# A nanobody interface with a Lysinibacillus immunity protein

The target is the self-protective colicin-like immunity protein from Lysinibacillus: MINGQNVTSIIEKMKKLHINDPSITIYWDQLILEFNDVNDTIRFLDDCTEEEIGWLSSVFDDLAFKFQSKEYAECLKRLDEKYPDNVLSNLVELAESCID

The starting binder is a nanobody (VHH): QVQLVESGGGLVQPGGSLRLSCAASGFGNPGTFIKLMGWFRQAPGQGLEAVAAILVFPDYAYYADSVKGRFTISRDNSKNTLYLQMNSLRAEDTAVYYCAAGRNLYSLGADGYDYWGQGTLVTVSS

Backbone model:
Amino acid sequence: MINGQNVTSIIEKMKKLHINDPSITIYWDQLILEFNDVNDTIRFLDDCTEEEIGWLSSVFDDLAFKFQSKEYAECLKRLDEKYPDNVLSNLVELAESCID
Amino acid sequence: QVQLVESGGGLVQPGGSLRLSCAASGFGNPGTFIKLMGWFRQAPGQGLEAVAAILVFPDYAYYADSVKGRFTISRDNSKNTLYLQMNSLRAEDTAVYYCAAGRNLYSLGADGYDYWGQGTLVTVSS
């Protein structure tokens, strides 16, 4: 369901942006659209490398508002423990606050 | 609230080096998330120019073409401190330098930054 090759392609395009380029929001929106199912997203994120999580964390707040899911919040908590240099603790707290 | 305080500016000769620091506080508030930090500069009579930006993680850096290879942006992993190492300084680097931080990654330019420091003056002159 999640197209991992598309996710990688979007990240590589973000890396190549010039400073002051406003186009990063286009790639941000594309990532949010790719992550359209909470369970598929959790499975995908659990298999990501530390670098991939760092890049994808740019949309973690949007996904928290989108999914409003305990399971998503638990996923972010696992990633925070797995990759402590990622500084995800505030995002975990945000995702927990969004649980419907 | 996030607060940013710059230091390390001063007078330096062409070809010299300076290291700017930006001490950040207020990150510990629930719901506060900083994804982007950067340095901007403004020369007298000029607009604000992006110099360098860094993602808080994965510490990926972007540079203006005018400073690439001479300036290095970095963060202290154990502190909320941002640095700009400026080497091979030129007269055209003379400006007030501002530290900035952004909550969301929707722009690498100035409009993507929510918090701004007061600035520190760098003068490159013989």

The site includes a target loop around Leu17 and Ile19, helical surfaces bearing Trp28 and Trp55, and a helix carrying Asn90 and Leu91. Numbering is sequential along each chain and follows no antibody scheme. All structures and binding effects here are inferred by computation, and none is measured.

## CDR1 and the surface around target Trp55

For this binder, G31F with F33V is predicted to help binding. In CDR1, Gly31 has no steady contact, whereas Phe31 lies against target Leu94 and Ser97. The smaller Val33 keeps the contact that Phe33 makes with target Leu91. The pair plausibly covers more nonpolar helix surface, and both edits enter the parent sequence, the best design so far, from which each mutant is made.

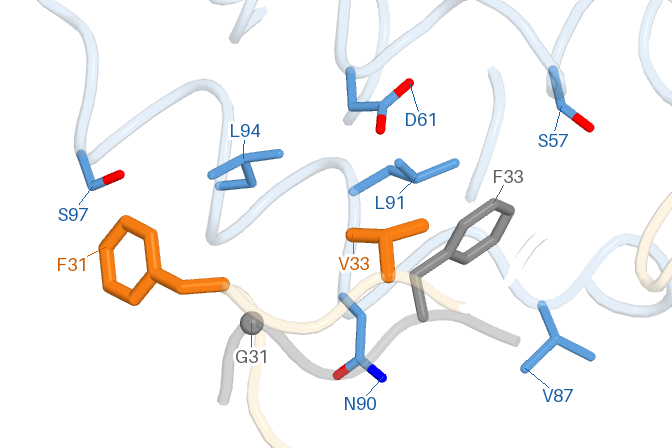
G31F and F33V near target Leu91, Leu94 and Ser97, with old side chains gray, new ones orange and target residues blue. Only one of the repeated predictions is pictured each time, with dashes for its possible hydrogen bonds; some don't hold up in repeat predictions, and the text doesn't count them.

Against the parent sequence, L55I with Y60E likely loses on predicted binding. In CDR2, Leu55 and Tyr60 both rest on target Trp55, and the tyrosine also touches target Lys15 and hydrogen-bonds to its backbone. The mutant docks differently, with neither new residue in steady contact. Altered branching or the loss of the ring may spoil the fit around the tryptophan.

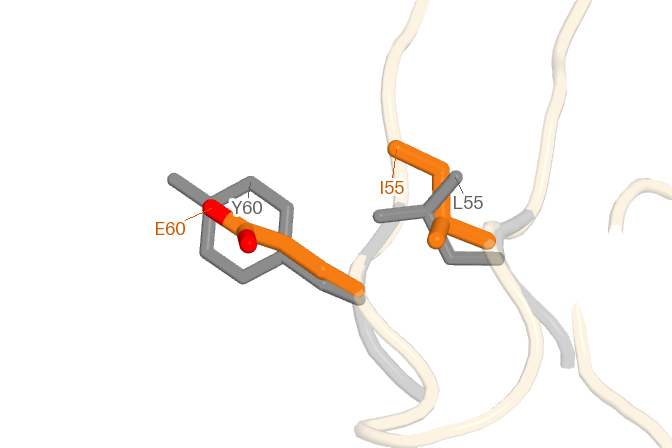
L55I and Y60E, with the old binder overlaid on the new pose and no target residue near enough to draw.

Here Y60R with L105F is examined, and predicted binding is greatly diminished. The edits replace the tyrosine beside target Lys15 and Trp55 and the CDR3 leucine against target Trp28. A flexible charge and a bulkier ring may suit these surfaces poorly, but the mutant cannot be placed reliably enough to tell.

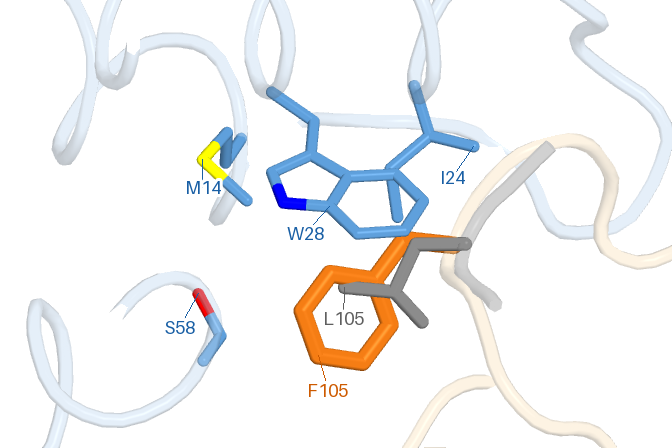
L105F overlaid on the parent pose, near target Met14, Ile24, Trp28 and Ser58.

Against the target, the P58A and D111E form is expected to perform better than the parent sequence. Binder Ala58 keeps proline's contact with target Trp55 and adds a backbone-to-backbone hydrogen bond with target Gly54, plausibly because alanine has the amide hydrogen that proline lacks. Binder position 111 has no steady contact before or after. Elsewhere, binder Leu108 gains target Leu17, while binder Pro30 leaves target Glu93. Both edits are kept, their separate effects unresolved.

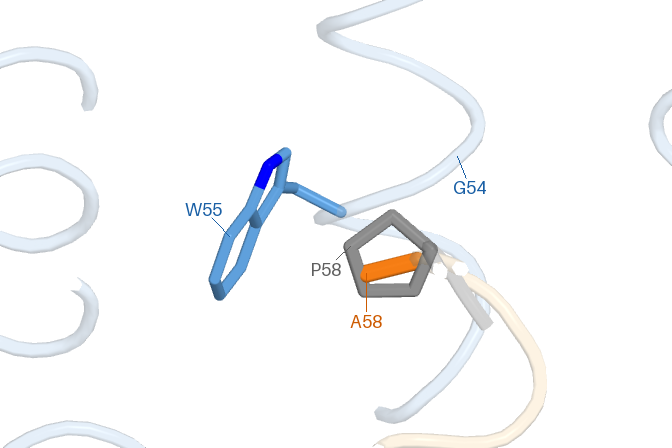
P58A beside target Gly54 and Trp55.

## The loop around target Ile19

With Y106R and L108Y, modelled binding comes out much weaker than for the parent sequence. In CDR3, Tyr106 only grazes the target, but Leu108 nestles against target Leu17, Ile19 and Ile24 and forms a backbone hydrogen bond with target Asp21. No dependable pose emerges for the mutant. A larger, more polar side chain may not fit that aliphatic patch, though the arginine could also contribute.

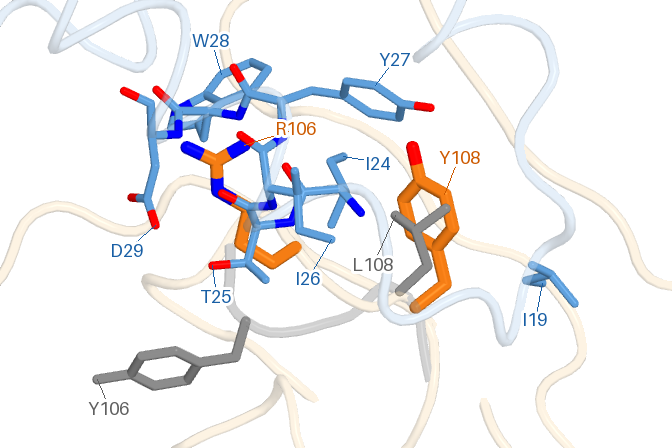
Y106R and L108Y overlaid on the parent pose, near target Ile19, Ile24, Thr25 and Trp28.

The mutant carrying Y62F and G109F has sharply diminished predicted binding. In the parent sequence, Tyr62 lies on target Leu17 and Ile19 and hydrogen-bonds to the backbone of target Met14, while Gly109 pairs its backbone with that of target Ile19. The mutant's placement is uncertain, so the missing hydroxyl and the added bulk both remain possible causes.

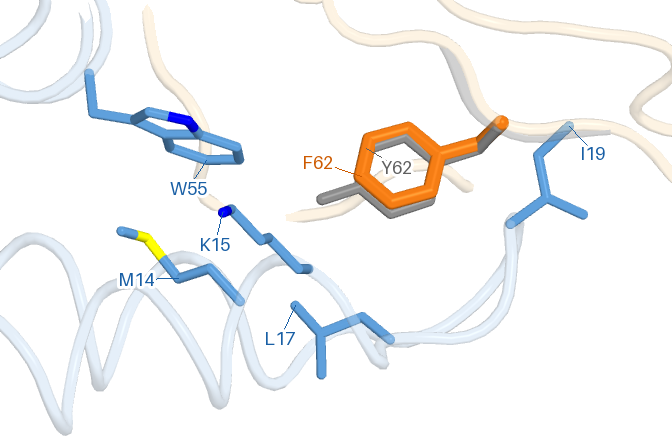
Y62F overlaid on the parent pose, near target Met14, Leu17 and Ile19.

## CDR1 and the edges of the site

For this binder, F31G with V33F is predicted to hinder binding severely. Restoring the starting residues gives up the contacts with target Leu94 and Leu91. The nanobody adopts another pose, with its Phe33 on target Ile24, Trp28 and Trp55 and its Gly31 just brushing the region of target Gly54. This supports the value of Phe31 and Val33 as a pair.

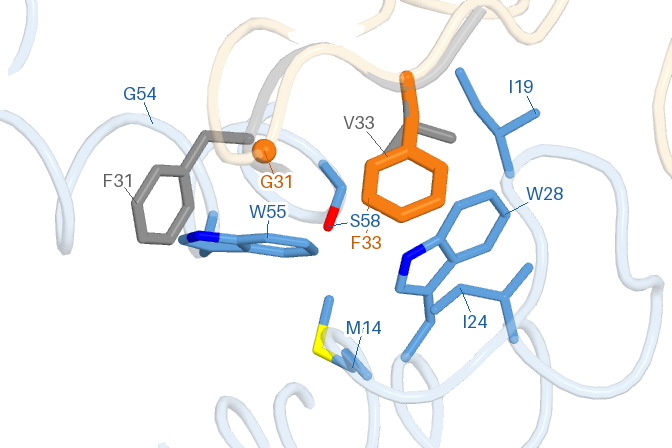
F31G and V33F, with the old binder overlaid on the new pose, near target Ile24, Trp28 and Trp55.

Against the parent sequence, F31I with A58D likely loses heavily on computed binding. Binder Ile31 meets target Glu93 instead of Leu94, and binder Asp58 trades the backbone bond to target Gly54 for packing there and a hydrogen bond to target Trp55. Binder Asp65 gains a hydrogen bond to target His18, but binder Ala53, Leu55 and Leu105 lose contacts with target Ile19, Ile24 and Thr25, respectively. The new polar contacts apparently fail to repay these losses.

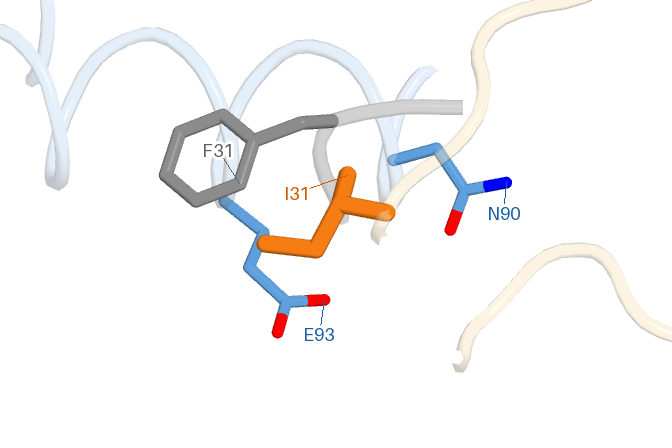
F31I, with the old binder overlaid on the new pose, near target Asn90 and Glu93.

Here N29D, D59N and G109L are examined together, and predicted binding is enhanced. Binder Leu109 packs against target Asn20, replacing glycine's backbone bond to target Ile19. Binder positions 29 and 59 have no steady contact in either form. Binder Pro30, Leu55 and Tyr62 gain packing with target Glu93, Trp28 and Met14, respectively. The Ala53, Leu55 and Leu105 contacts lost in the previous mutant disappear here too, so they seem dispensable. The added packing may explain the gain, and all three edits join the parent sequence.

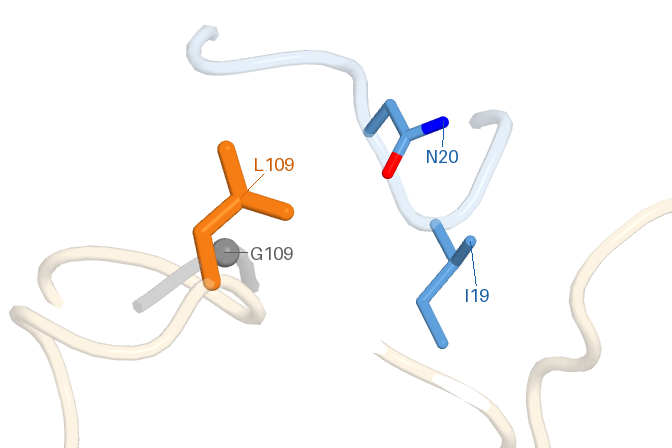
G109L beside target Ile19 and Asn20.

## The hydrophobic face of CDR2

Against the target, the F57V, Y60W and Y62P form is expected to perform far worse than the parent sequence. Binder Phe57 touches target Ser57 and Leu91, whereas valine meets target Gly54 and Asn86. Binder Trp60 keeps the tyrosine's contacts and adds target Ile24, but binder Pro62 retains only target Ile19, and the backbone bond from binder Ala58 disappears. Losing two rings and constraining the backbone may outweigh anything tryptophan adds.

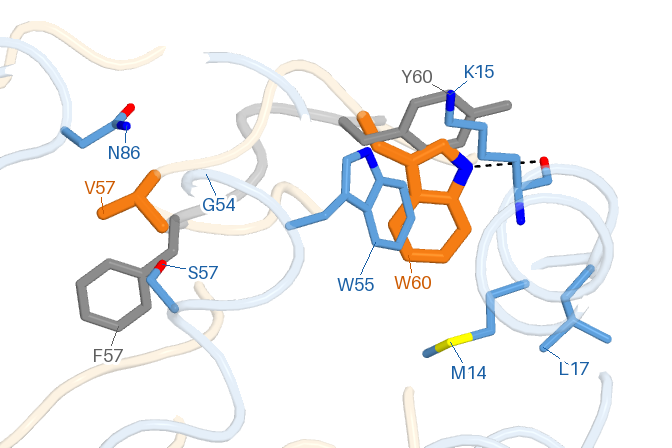
F57V and Y60W near target Lys15, Gly54, Trp55, Ser57 and Asn86.

With F57N and Y60D, modelled binding comes out much weaker. Binder Asn57 only skims the surface that phenylalanine covers. Binder Asp60 still touches target Trp55, but loses the bond to target Lys15 and sits near target Glu51, where like charges probably repel. The pose shifts, and binder Leu55, Ala58 and Tyr62 also lose contacts.

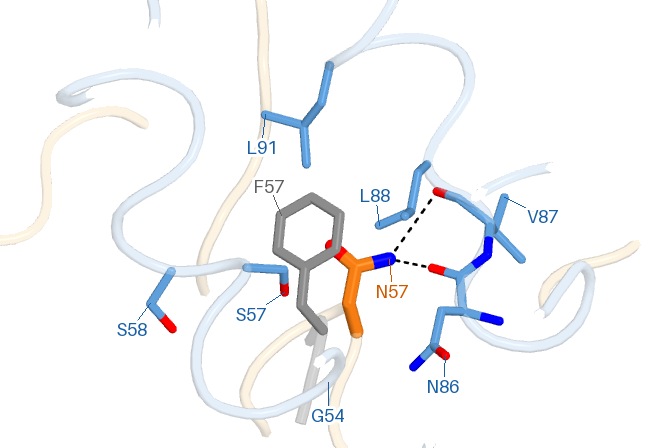
F57N near target Gly54, Ser57, Asn86 and Leu91.

In the L55Q and Y106L mutant, predicted binding is greatly diminished. Binder Gln55 keeps target Trp55 but loses target Trp28, which binder Lys35 now touches. Binder Leu106 settles on target Thr25, while binder Leu108 loses target Ile24. A polar amide may be a poor substitute for leucine between two tryptophans, although the CDR3 change could matter as well.

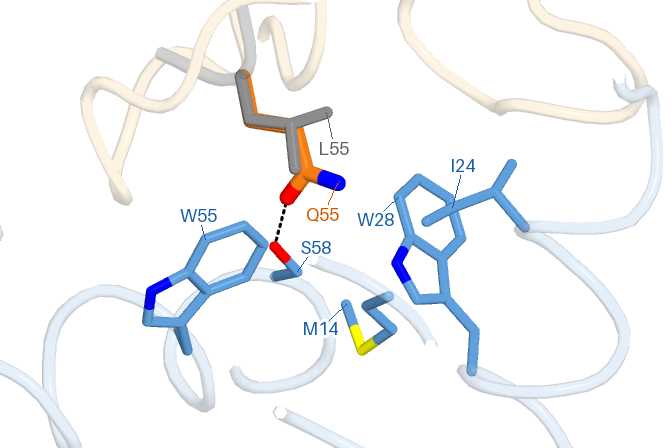
L55Q near target Ile24, Trp28 and Trp55.

## CDR3 and CDR2 along target Met14 to Ile24

For this binder, S107T with L108I is predicted to hinder binding severely. In the parent sequence, Ser107 lightly touches target Ile24, and Leu108 rests on target Ile19 and Ile24. Both edits add branching next to the backbone, which might distort CDR3, but there is no trustworthy pose to explain the loss.

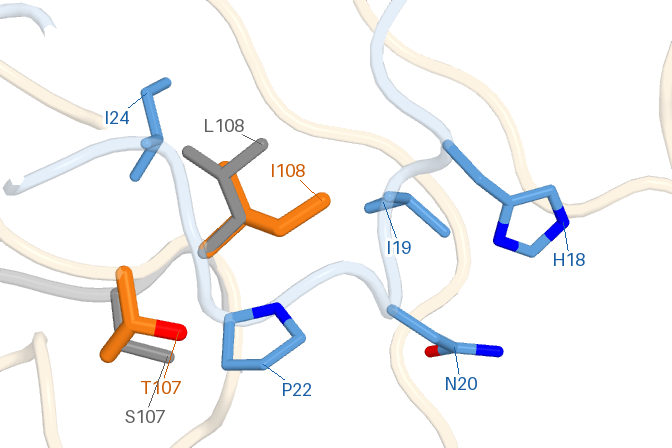
S107T and L108I overlaid on the parent pose, near target Ile19, Asn20 and Ile24.

Against the parent sequence, L108F with L109M likely loses by a wide margin on computed binding. The original leucines cover target Ile19, Ile24 and Asn20, and the mutant finds no convincing placement. Both replacements are nonpolar, which suggests that shape matters here as well as hydrophobicity.

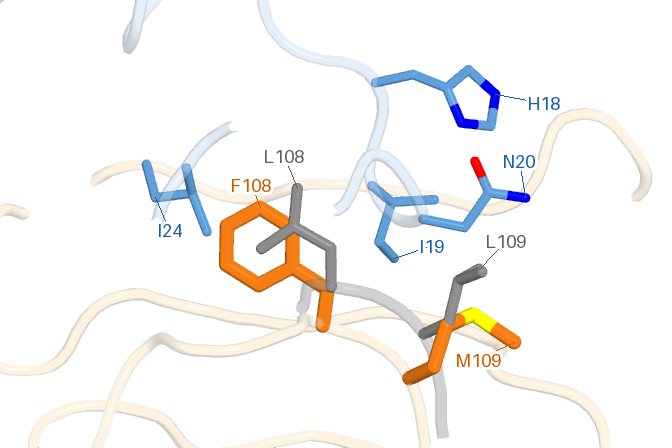
L108F and L109M near target His18, Ile19, Asn20 and Ile24.

Here P30T, Y60H and L109S are examined, and predicted binding is diminished. Binder His60 preserves the contacts with target Lys15 and Trp55, and binder Ser109 still meets target Asn20. Binder Thr30, however, only grazes target Glu93, while binder Leu55 and Tyr62 lose packing with target Trp28 and Met14, respectively. Looser packing overall is a plausible cause.

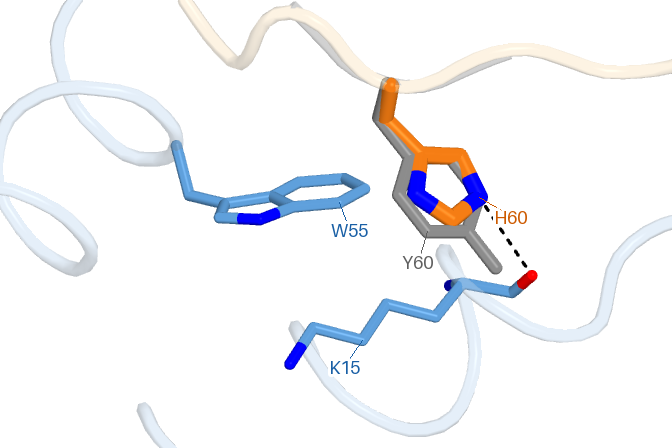
Y60H beside target Lys15 and Trp55.

Against the target, the L55H and Y62W form is expected to perform far worse than the parent sequence. A polar ring replaces the leucine spanning target Trp28 and Trp55, and a larger ring with no hydroxyl replaces the tyrosine at target Met14, Leu17 and Ile19. Either could disrupt the fit, but the modelled complex is too uncertain to show how.

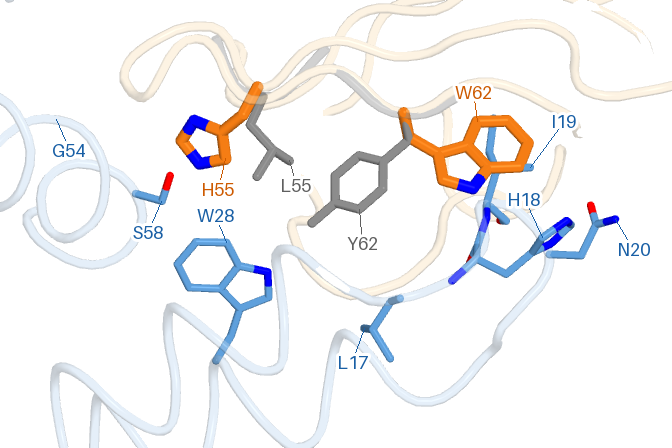
L55H and Y62W overlaid on the parent pose, near target Leu17, Ile19 and Trp28.

## The whole interface

The best design carries N29D, G31F, F33V, P58A, D59N, G109L and D111E. It has a confidently modelled interface and is predicted to bind far better than the starting nanobody.

Its sequence is: QVQLVESGGGLVQPGGSLRLSCAASGFGDPFTVIKLMGWFRQAPGQGLEAVAAILVFANYAYYADSVKGRFTISRDNSKNTLYLQMNSLRAEDTAVYYCAAGRNLYSLLAEGYDYWGQGTLVTVSS

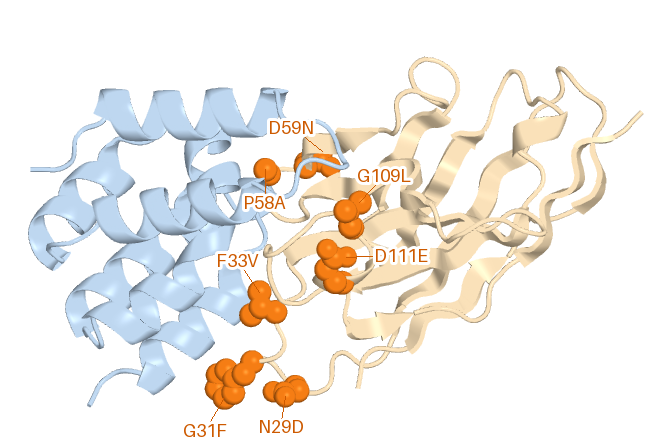
The final complex, with the target pale blue, the binder pale orange and side chains that differ from the start as orange spheres.

The predictions favor closely fitted nonpolar side chains, supported by hydrogen bonds to the target's backbone. In CDR1, that means aromatic Phe31 with compact Val33 against target Leu94 and Leu91. In CDR2, it means Leu55 spanning target Trp28 and Trp55, Phe57 reaching target Leu91, small Ala58 bonding to target Gly54, and Tyr60 and Tyr62 bonding to target Lys15 and Met14. In CDR3, leucines at 105, 108 and 109 cover target Trp28, Ile19, Ile24 and Asn20. Binder Lys35 forms salt bridges with target Asp61 and Asp62, and binder Asp65 hydrogen-bonds to target His18, though no edit tests either.

The predictions disfavor mutants with a charge at binder position 60, a polar residue at 55, a smaller side chain at 57, or any of the replacements tried for Tyr62 and Leu108, even conservative ones. Because every mutant combines edits, these preferences hold more firmly for the combinations than for any single position.